The starting design is a 78-residue minibinder against an ATP-binding protein from a Gammaproteobacteria bacterium, shown here as what may be a single domain.

Target: MHVTDMVMHIDNKLGEGSRRTVEKTLTGSQGVVHAHFNDRRPHLMLVSYDTDSTSSFEILAQVAKQHLCAERIG

Starting design: MVRVELLNVKVEPDPEDPDLLLVTFTFKVGDTIKVISALVNPEGDFEVPKSDVADLSDDELDVVLRKIRRFIRRYLSQ

Modelled complex:
Amino acid sequence: MHVTDMVMHIDNKLGEGSRRTVEKTLTGSQGVVHAHFNDRRPHLMLVSYDTDSTSSFEILAQVAKQHLCAERIG
Amino acid sequence: MVRVELLNVKVEPDPEDPDLLLVTFTFKVGDTIKVISALVNPEGDFEVPKSDVADLSDDELDVVLRKIRRFIRRYLSQ
Repeated sequence: MHVTDMVMHIDNKLGEGSRRTVEKTLTGSQGVVHAHFNDRRPHLMLVSYDTDSTSSFEILAQVAKQHLCAERIG
Repeated sequence: MVRVELLNVKVEPDPEDPDLLLVTFTFKVGDTIKVISALVNPEGDFEVPKSDVADLSDDELDVVLRKIRRFIRRYLSQ
């Protein structure tokens, strides 16, 4: 297990309820340890994931399945 | 009040991974020229280095990333 972090920008404007749903869905995804939106920057999400189980592009693809536009910035 | 203009784009194969594209964007952001690189997969997802965007405001970052995504979608749909 090799856990690392990524910062993801979500283009969509999401309300609090939608952000909680995205966090829950991603945290339940294979290889994702947890996902949380920045409290002061609601377009930014920190995702911690296991690089042995998944990848940044696989996580971005999972977000796209939720009909969201996202990209990694760090 | 956000002033972002796309000035130039260069597309080339990523030297490290032949399945990826390295796309280099030159933007004018306010009065500053910013060079932002993006690593793009075949599905049109992309990543940018934190250092390329660390000095952008939240609104500037949003506009820049949307312009990048729009270009990539158009490029891959050709």

All structures and binding outcomes here are computed, and none has been checked by experiment.

The binder lays its fourth strand along a target strand, with Phe46 and Val48 making backbone hydrogen bonds to the target's Arg72 and their side chains resting on Glu71 and Ile73. Binder residues Leu20, Asn41, Asp45 and Glu47 gather around Phe57 on a target helix, and Glu47 hydrogen-bonds to the neighbouring Ser56. From the binder's helix, Leu65 lies against the target's His9, Glu71 and Ile73, Asp58 forms a salt bridge with its Arg41, and Arg69 pairs with its Asp11 and Glu71.

Each trial mutates the current lead, initially this design, and is compared with it.

## Trial 1

Problem: By your best estimate, does Leu39→Lys + Asn41→Leu strengthen, weaken or preserve binding?

Solution: It weakens predicted binding greatly and is dropped. Both positions lie on the binder's third strand, where Leu39 grazes the target's Phe57 and Asn41 rests against it. The variant finds no reliable placement on the target, and this trial alone cannot assign blame.

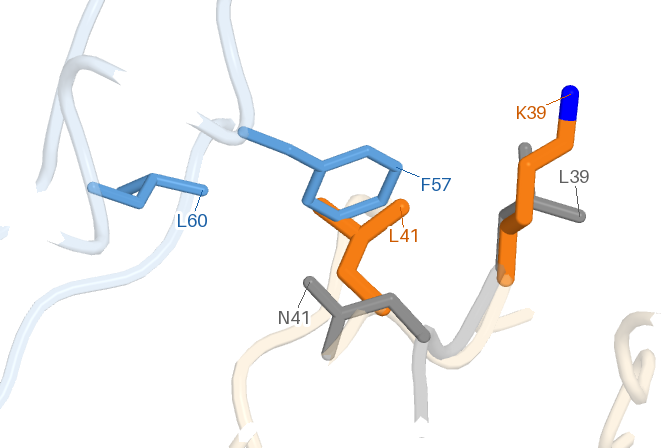
Leu39→Lys + Asn41→Leu overlaid on the earlier pose near Phe57 and Leu60, with old side chains gray, new ones orange and target residues blue. Throughout, dashed lines are the polar contacts of just the one model drawn; some don't hold up in repeat predictions, and the text doesn't count them.

## Trial 2

Problem: Evaluate Leu39→Lys alone: better binder, worse binder, or equivalent?

Solution: A far better binder in the prediction, and the new lead. Lysine only grazes the target's Phe57, as leucine did, so its own contacts do not explain the gain. Elsewhere, the binder's Glu47 gains a salt bridge to Arg72, Val48 a backbone hydrogen bond to Gly74, and Lys50 a contact with Ile73, which Leu65 lets go. The result points to Leu41 as the liability in trial 1.

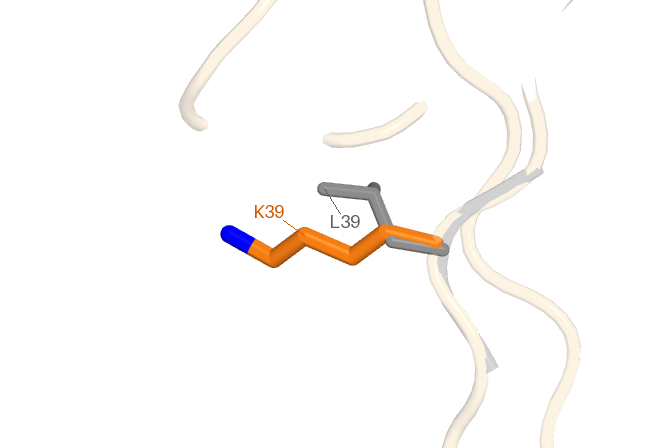
Leu39→Lys, with no target residue near enough to be drawn.

## Trial 3

Problem: Is Lys50→Gly + Arg69→Tyr a gain or a loss for binding, in your view?

Solution: A large predicted gain, and both mutations join the lead. In the binder's loop, Gly50 replaces lysine's packing against the target's Ile73 with a backbone hydrogen bond to it, and Leu65 regains its Ile73 contact. On the helix, Tyr69 merely brushes the target's Cys69, giving up arginine's salt bridges to Asp11 and Glu71 and its hydrogen bond to Ala70. Those links are evidently dispensable here, though this trial cannot credit either mutation separately.

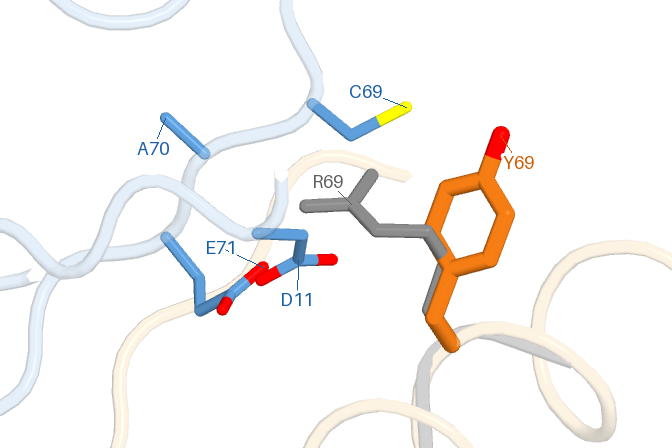
Arg69→Tyr with target residues Asp11, Cys69, Ala70 and Glu71.

## Trial 4

Problem: If Glu47→Ile + Tyr69→Met went into the binder, would the complex be more or less stable?

Solution: Much less stable as modelled, so neither is kept. No dependable binding arrangement emerges. The binder's Glu47 had hydrogen-bonded to the target's Ser56 while lying against Phe57 and Arg72, whereas Tyr69 hardly reached the target. Isoleucine cannot make that side-chain hydrogen bond, which makes it the likelier culprit, but the two are not separated.

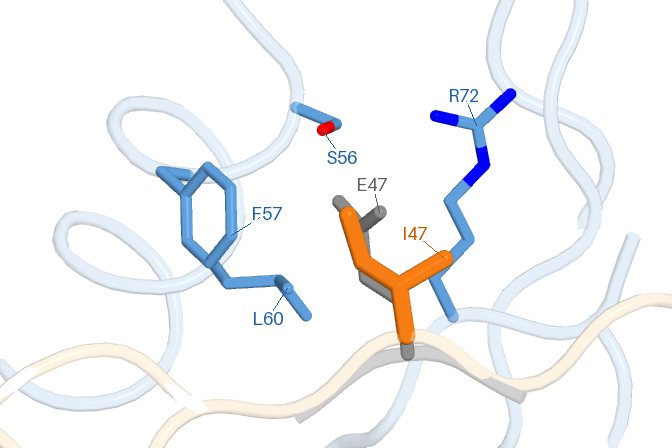
Glu47→Ile with target residues Ser56, Phe57, Leu60 and Arg72.

## Trial 5

Problem: Would you expect Val48→Tyr to strengthen, weaken or preserve binding?

Solution: It weakens binding sharply, by this estimate, and the lead stands. Val48, on the binder's pairing strand, bonds to the backbone of the target's Arg72 and nestles against Ile73. The tyrosine variant has no convincing docked position, perhaps because the ring is too bulky to let the strands meet.

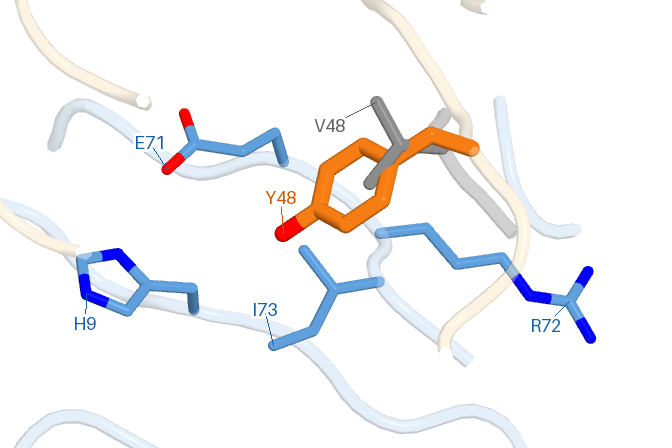
Val48→Tyr overlaid on the earlier pose, with target residues His9, Glu71, Arg72 and Ile73.

## Trial 6

Problem: Does Asp45→Leu make a better, worse or equivalent binder?

Solution: A much better binder by prediction, and Leu45 is carried forward. Asp45, on the fourth strand, held a charge against the target's nonpolar Phe57 and Leu60. Leucine keeps both contacts and adds Ala61. It probably helps by covering this greasy patch without the cost of stripping water from a carboxylate.

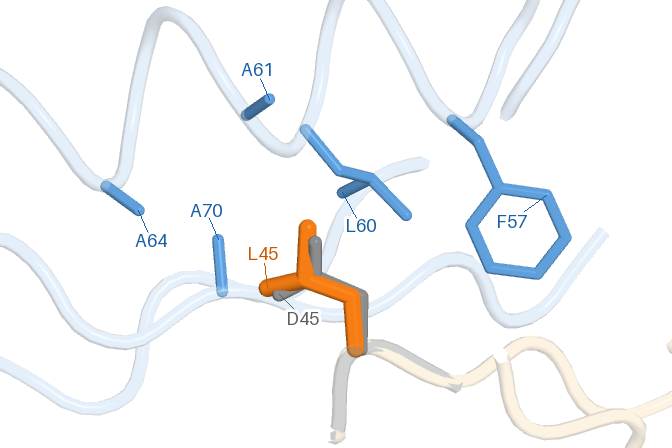
Asp45→Leu with target residues Phe57, Leu60, Ala61, Ala64 and Ala70.

## Trial 7

Problem: Would you call Gly50→Tyr a gain or a loss for binding?

Solution: A large predicted loss, so Gly50 stays. Tyrosine leans on the target's Ile73 but forfeits the backbone hydrogen bond to it. The binder's Glu47 leaves Ser56 and Phe57 for a salt bridge with Arg72, and Leu65 loses Ile73. A bulky side chain in this loop seems to shift the binder, and new contacts with the target's Gly74 and Arg41 do not compensate.

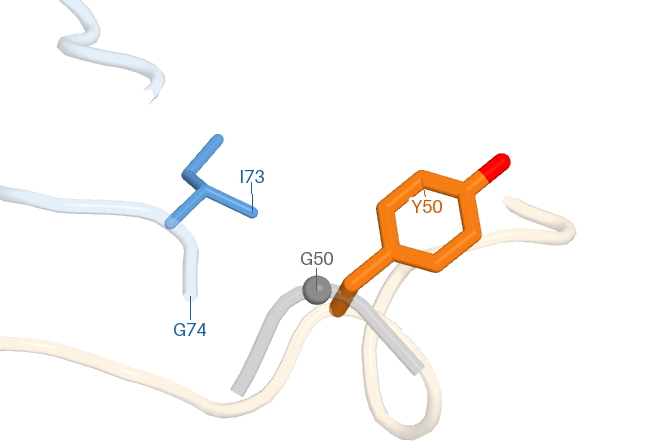
Gly50→Tyr with target residues Ile73 and Gly74.

## Trial 8

Problem: With Leu45→Trp, would the complex be more or less stable?

Solution: Far less stable in the model, and leucine is retained. Tryptophan touches the same three target residues and also reaches Ala64. However, the binder's Leu20 and Glu47 both come away from Phe57, and Glu47 trades its Ser56 hydrogen bond for links to Arg72 and Gly74. The large ring appears to gain its reach by displacing its neighbours.

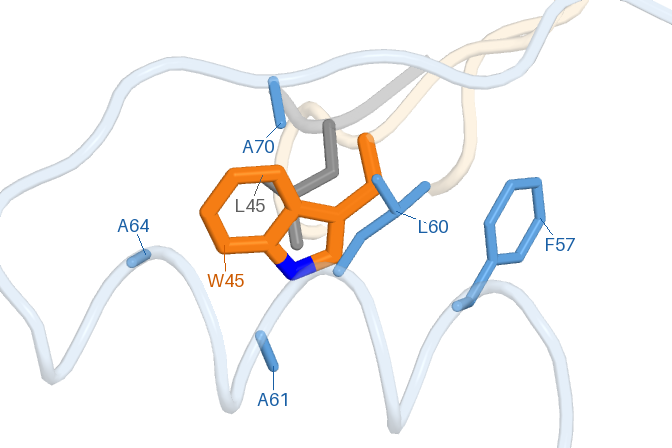
Leu45→Trp with target residues Phe57, Leu60, Ala61, Ala64 and Ala70.

## Trial 9

Problem: What is your estimate for Phe46→Met + Leu65→Ser: is binding strengthened, weakened or preserved?

Solution: Greatly weakened, by this estimate, and the pair is discarded. Met46 keeps phenylalanine's contact with the target's Glu71 and the backbone bond to Arg72. On the binder's helix, Ser65 retains only His9, losing Glu71 and Ile73, and Val48 also slips off Ile73. Thinner nonpolar cover over the target strand is a plausible cause, though either mutation could contribute.

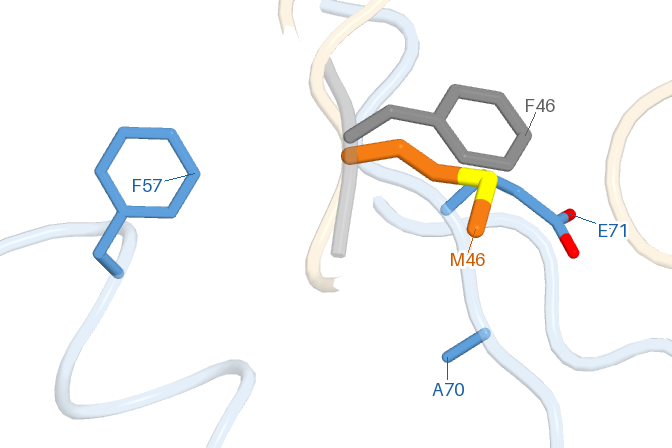
Phe46→Met with target residues Phe57, Ala70 and Glu71.

## Trial 10

Problem: Evaluate Val48→Gln: better binder, worse binder, or equivalent?

Solution: Predicted to be a far worse binder, it is set aside. Valine's backbone bond to the target's Arg72 and its packing on Ile73 give way to a complex with no settled arrangement. Glutamine, like tyrosine, is longer than valine and has a polar tip, which suggests a tight, nonpolar site.

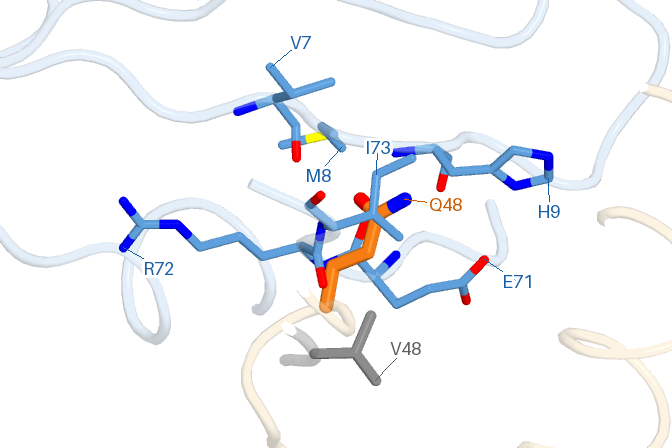
Val48→Gln overlaid on the earlier pose, with target residues His9, Glu71, Arg72 and Ile73.

## Trial 11

Problem: In your view, is Val48→Ala a gain or a loss?

Solution: A predicted loss, clear but not drastic, and Val48 stays. Alanine preserves the backbone bond to the target's Arg72 but falls short of Ile73, which the binder's Val53 now contacts. A smaller residue apparently permits strand pairing while leaving valine's space underfilled.

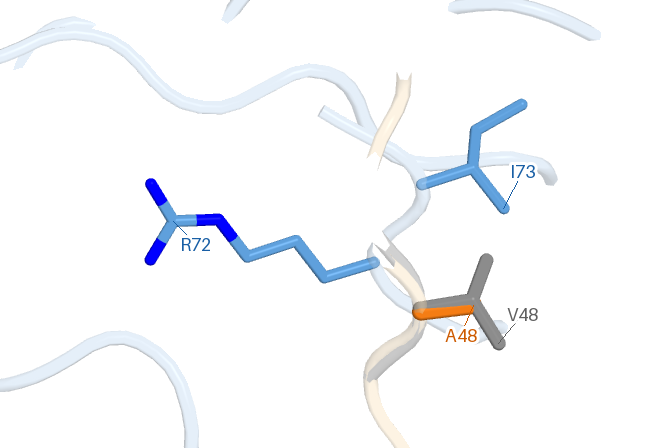
Val48→Ala with target residues Arg72 and Ile73.

## Trial 12

Problem: Would Asn41→Met leave the complex more or less stable?

Solution: Much less stable by computation, so the lead is unchanged. Methionine rests on the target's Phe57 as asparagine did, but the binder's Leu20 and Glu47 lose that ring. Glu47 also loses Ser56, while Glu47, Val48 and Gly50 all engage the target's Gly74. Together with trial 1, this suggests that position 41 suits a compact polar residue over a larger greasy one, even beside an aromatic ring.

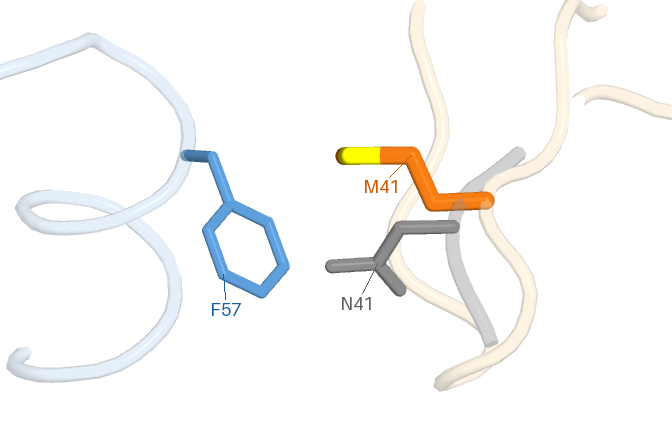
Asn41→Met with target residue Phe57.

## Trial 13

Problem: Do you estimate that Leu20→Phe + Phe46→Gly strengthens, weakens or preserves binding?

Solution: It weakens predicted binding severely and is not adopted. Leu20, on the binder's second strand, had touched the target's Phe57, and Phe46 had covered Glu71 while pairing with Arg72. The variant cannot be placed with confidence. Glycine may loosen the pairing strand, or the new ring may crowd Phe57; the trial does not distinguish these.

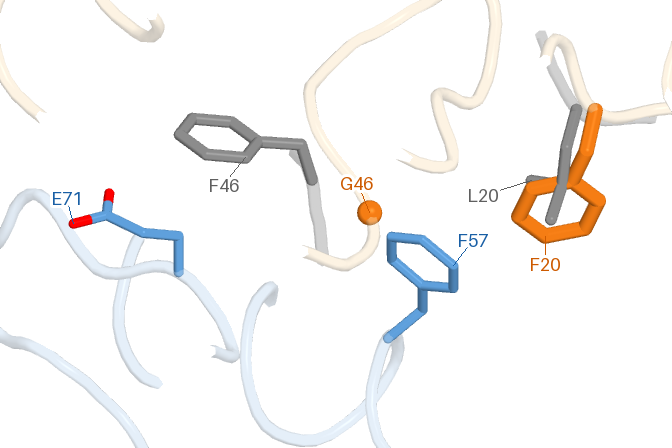
Leu20→Phe + Phe46→Gly overlaid on the earlier pose, with target residues Phe57 and Glu71.

## Trial 14

Problem: Is the Asp62→Ala variant a better binder, a worse one, or equivalent?

Solution: Roughly equivalent in the prediction, so the lead keeps Asp62. This residue on the binder's helix sits near the target's like-charged Asp11. Alanine removes that pairing and just brushes His9. Any repulsion was probably mild, perhaps screened by water.

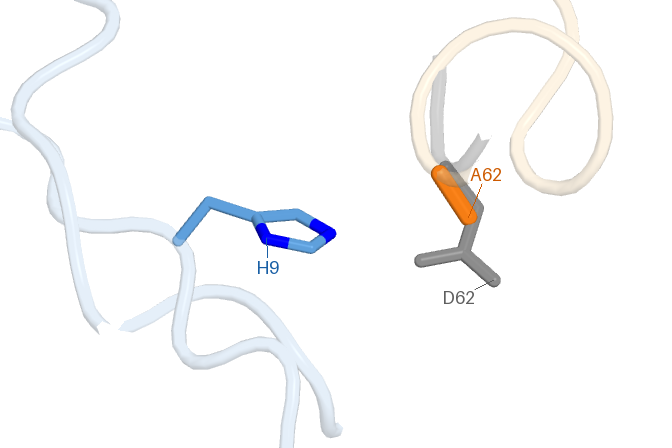
Asp62→Ala with target residue His9.

## Trial 15

Problem: Would you judge Gly50→Lys a gain or a loss for binding?

Solution: A large predicted loss, and glycine remains. Restoring the original lysine swaps the backbone hydrogen bond to the target's Ile73 for packing against it. As with tyrosine, the binder's Glu47 loses Ser56 and Phe57, despite added contacts elsewhere. This reversal shows that Gly50 matters in its own right in the current lead, probably by letting the loop backbone approach closely.

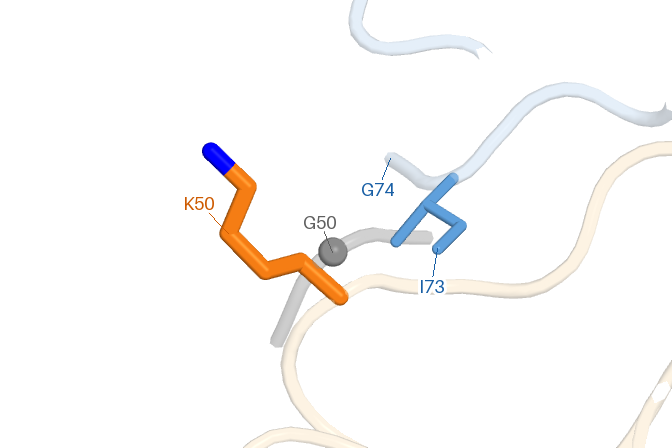
Gly50→Lys with target residues Ile73 and Gly74.

## Trial 16

Problem: If Leu45→Ile went into the binder, would the complex be more or less stable?

Solution: About equally stable as modelled, and Leu45 stays. Isoleucine covers the same target residues, Phe57, Leu60 and Ala61. Given the results with aspartate and tryptophan, the patch seems to need a mid-sized nonpolar side chain, with branching mattering little.

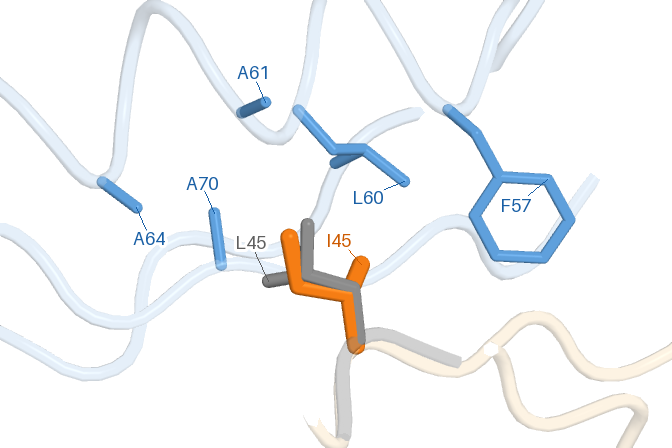
Leu45→Ile with target residues Phe57, Leu60, Ala61, Ala64 and Ala70.

## Trial 17

Problem: By your estimate, will Phe46→Leu strengthen, weaken or preserve binding?

Solution: It weakens binding heavily in the prediction and is dropped. Phenylalanine lay over the target's Glu71 and paired with the Arg72 backbone; with leucine, no trustworthy complex forms. Being nonpolar is apparently not enough here. The broad ring may brace the binder's pairing strand, which would also fit the earlier methionine and glycine variants.

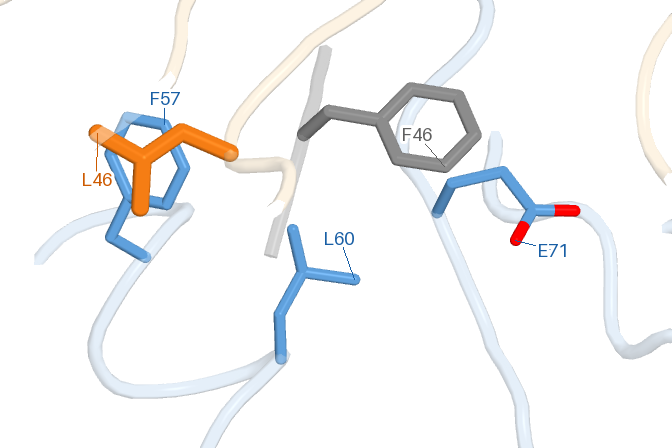
Phe46→Leu overlaid on the earlier pose, with target residues Phe57, Leu60 and Glu71.

## Trial 18

Problem: Evaluate Leu20→Asn: better binder, worse binder, or equivalent?

Solution: About equivalent by prediction, so the lead keeps Leu20. Asparagine only skims the target's Phe57, where leucine packed firmly, but the binder's Lys39 now settles against the ring. That substitute contact may explain the tolerance.

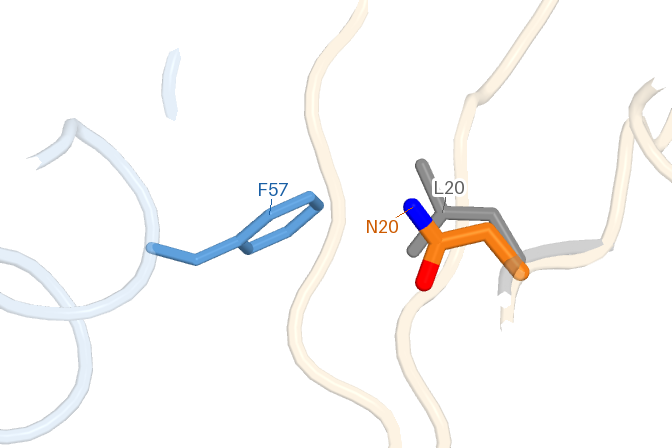
Leu20→Asn with target residue Phe57.

## The resulting design

The best design overall comes from trial 6 and carries Leu39→Lys + Asp45→Leu + Lys50→Gly + Arg69→Tyr. Its interface is modelled with confidence, and it is predicted to bind far better than the start.

Final design: MVRVELLNVKVEPDPEDPDLLLVTFTFKVGDTIKVISAKVNPEGLFEVPGSDVADLSDDELDVVLRKIYRFIRRYLSQ

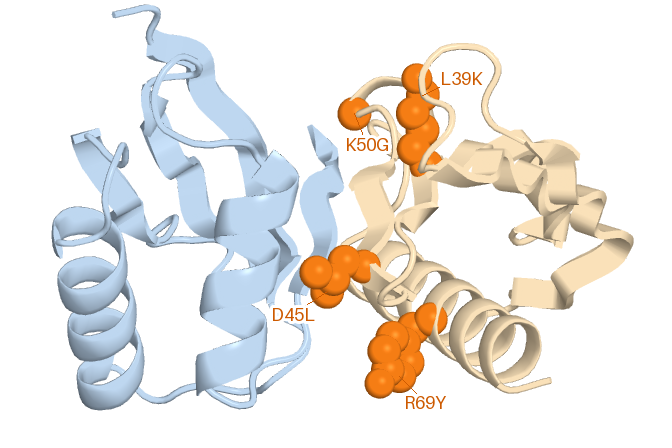
The whole final complex, with the target pale blue, the binder pale orange and side chains that differ from the start as orange spheres.

## What this target wants

The predictions favor a binder strand paired with the target's Arg72 backbone, carrying phenylalanine at 46 over Glu71 and valine at 48 against Ile73. Glycine at 50 extends the backbone bonding to Ile73. From the binder's helix, Leu65 covers the same target strand, though it is never mutated alone.

On the target's Phe57, Leu60 and Ala61 patch, they favor leucine or isoleucine at binder position 45, with asparagine at 41 and lysine at 39 nearby. The binder's Glu47 is best left touching Ser56 and Phe57, since every variant that visibly loses those contacts fares far worse. Binder positions 20 and 62 each tolerate a substitution, and the salt bridges from 69 appear optional.

The predictions disfavor a charge or a very large ring at 45, leucine at 46, larger or smaller replacements at 48, long side chains at 50, and larger greasy residues at 41. Extra contacts seem to be worth little when they pull the binder out of its fit against the target's helix and strand.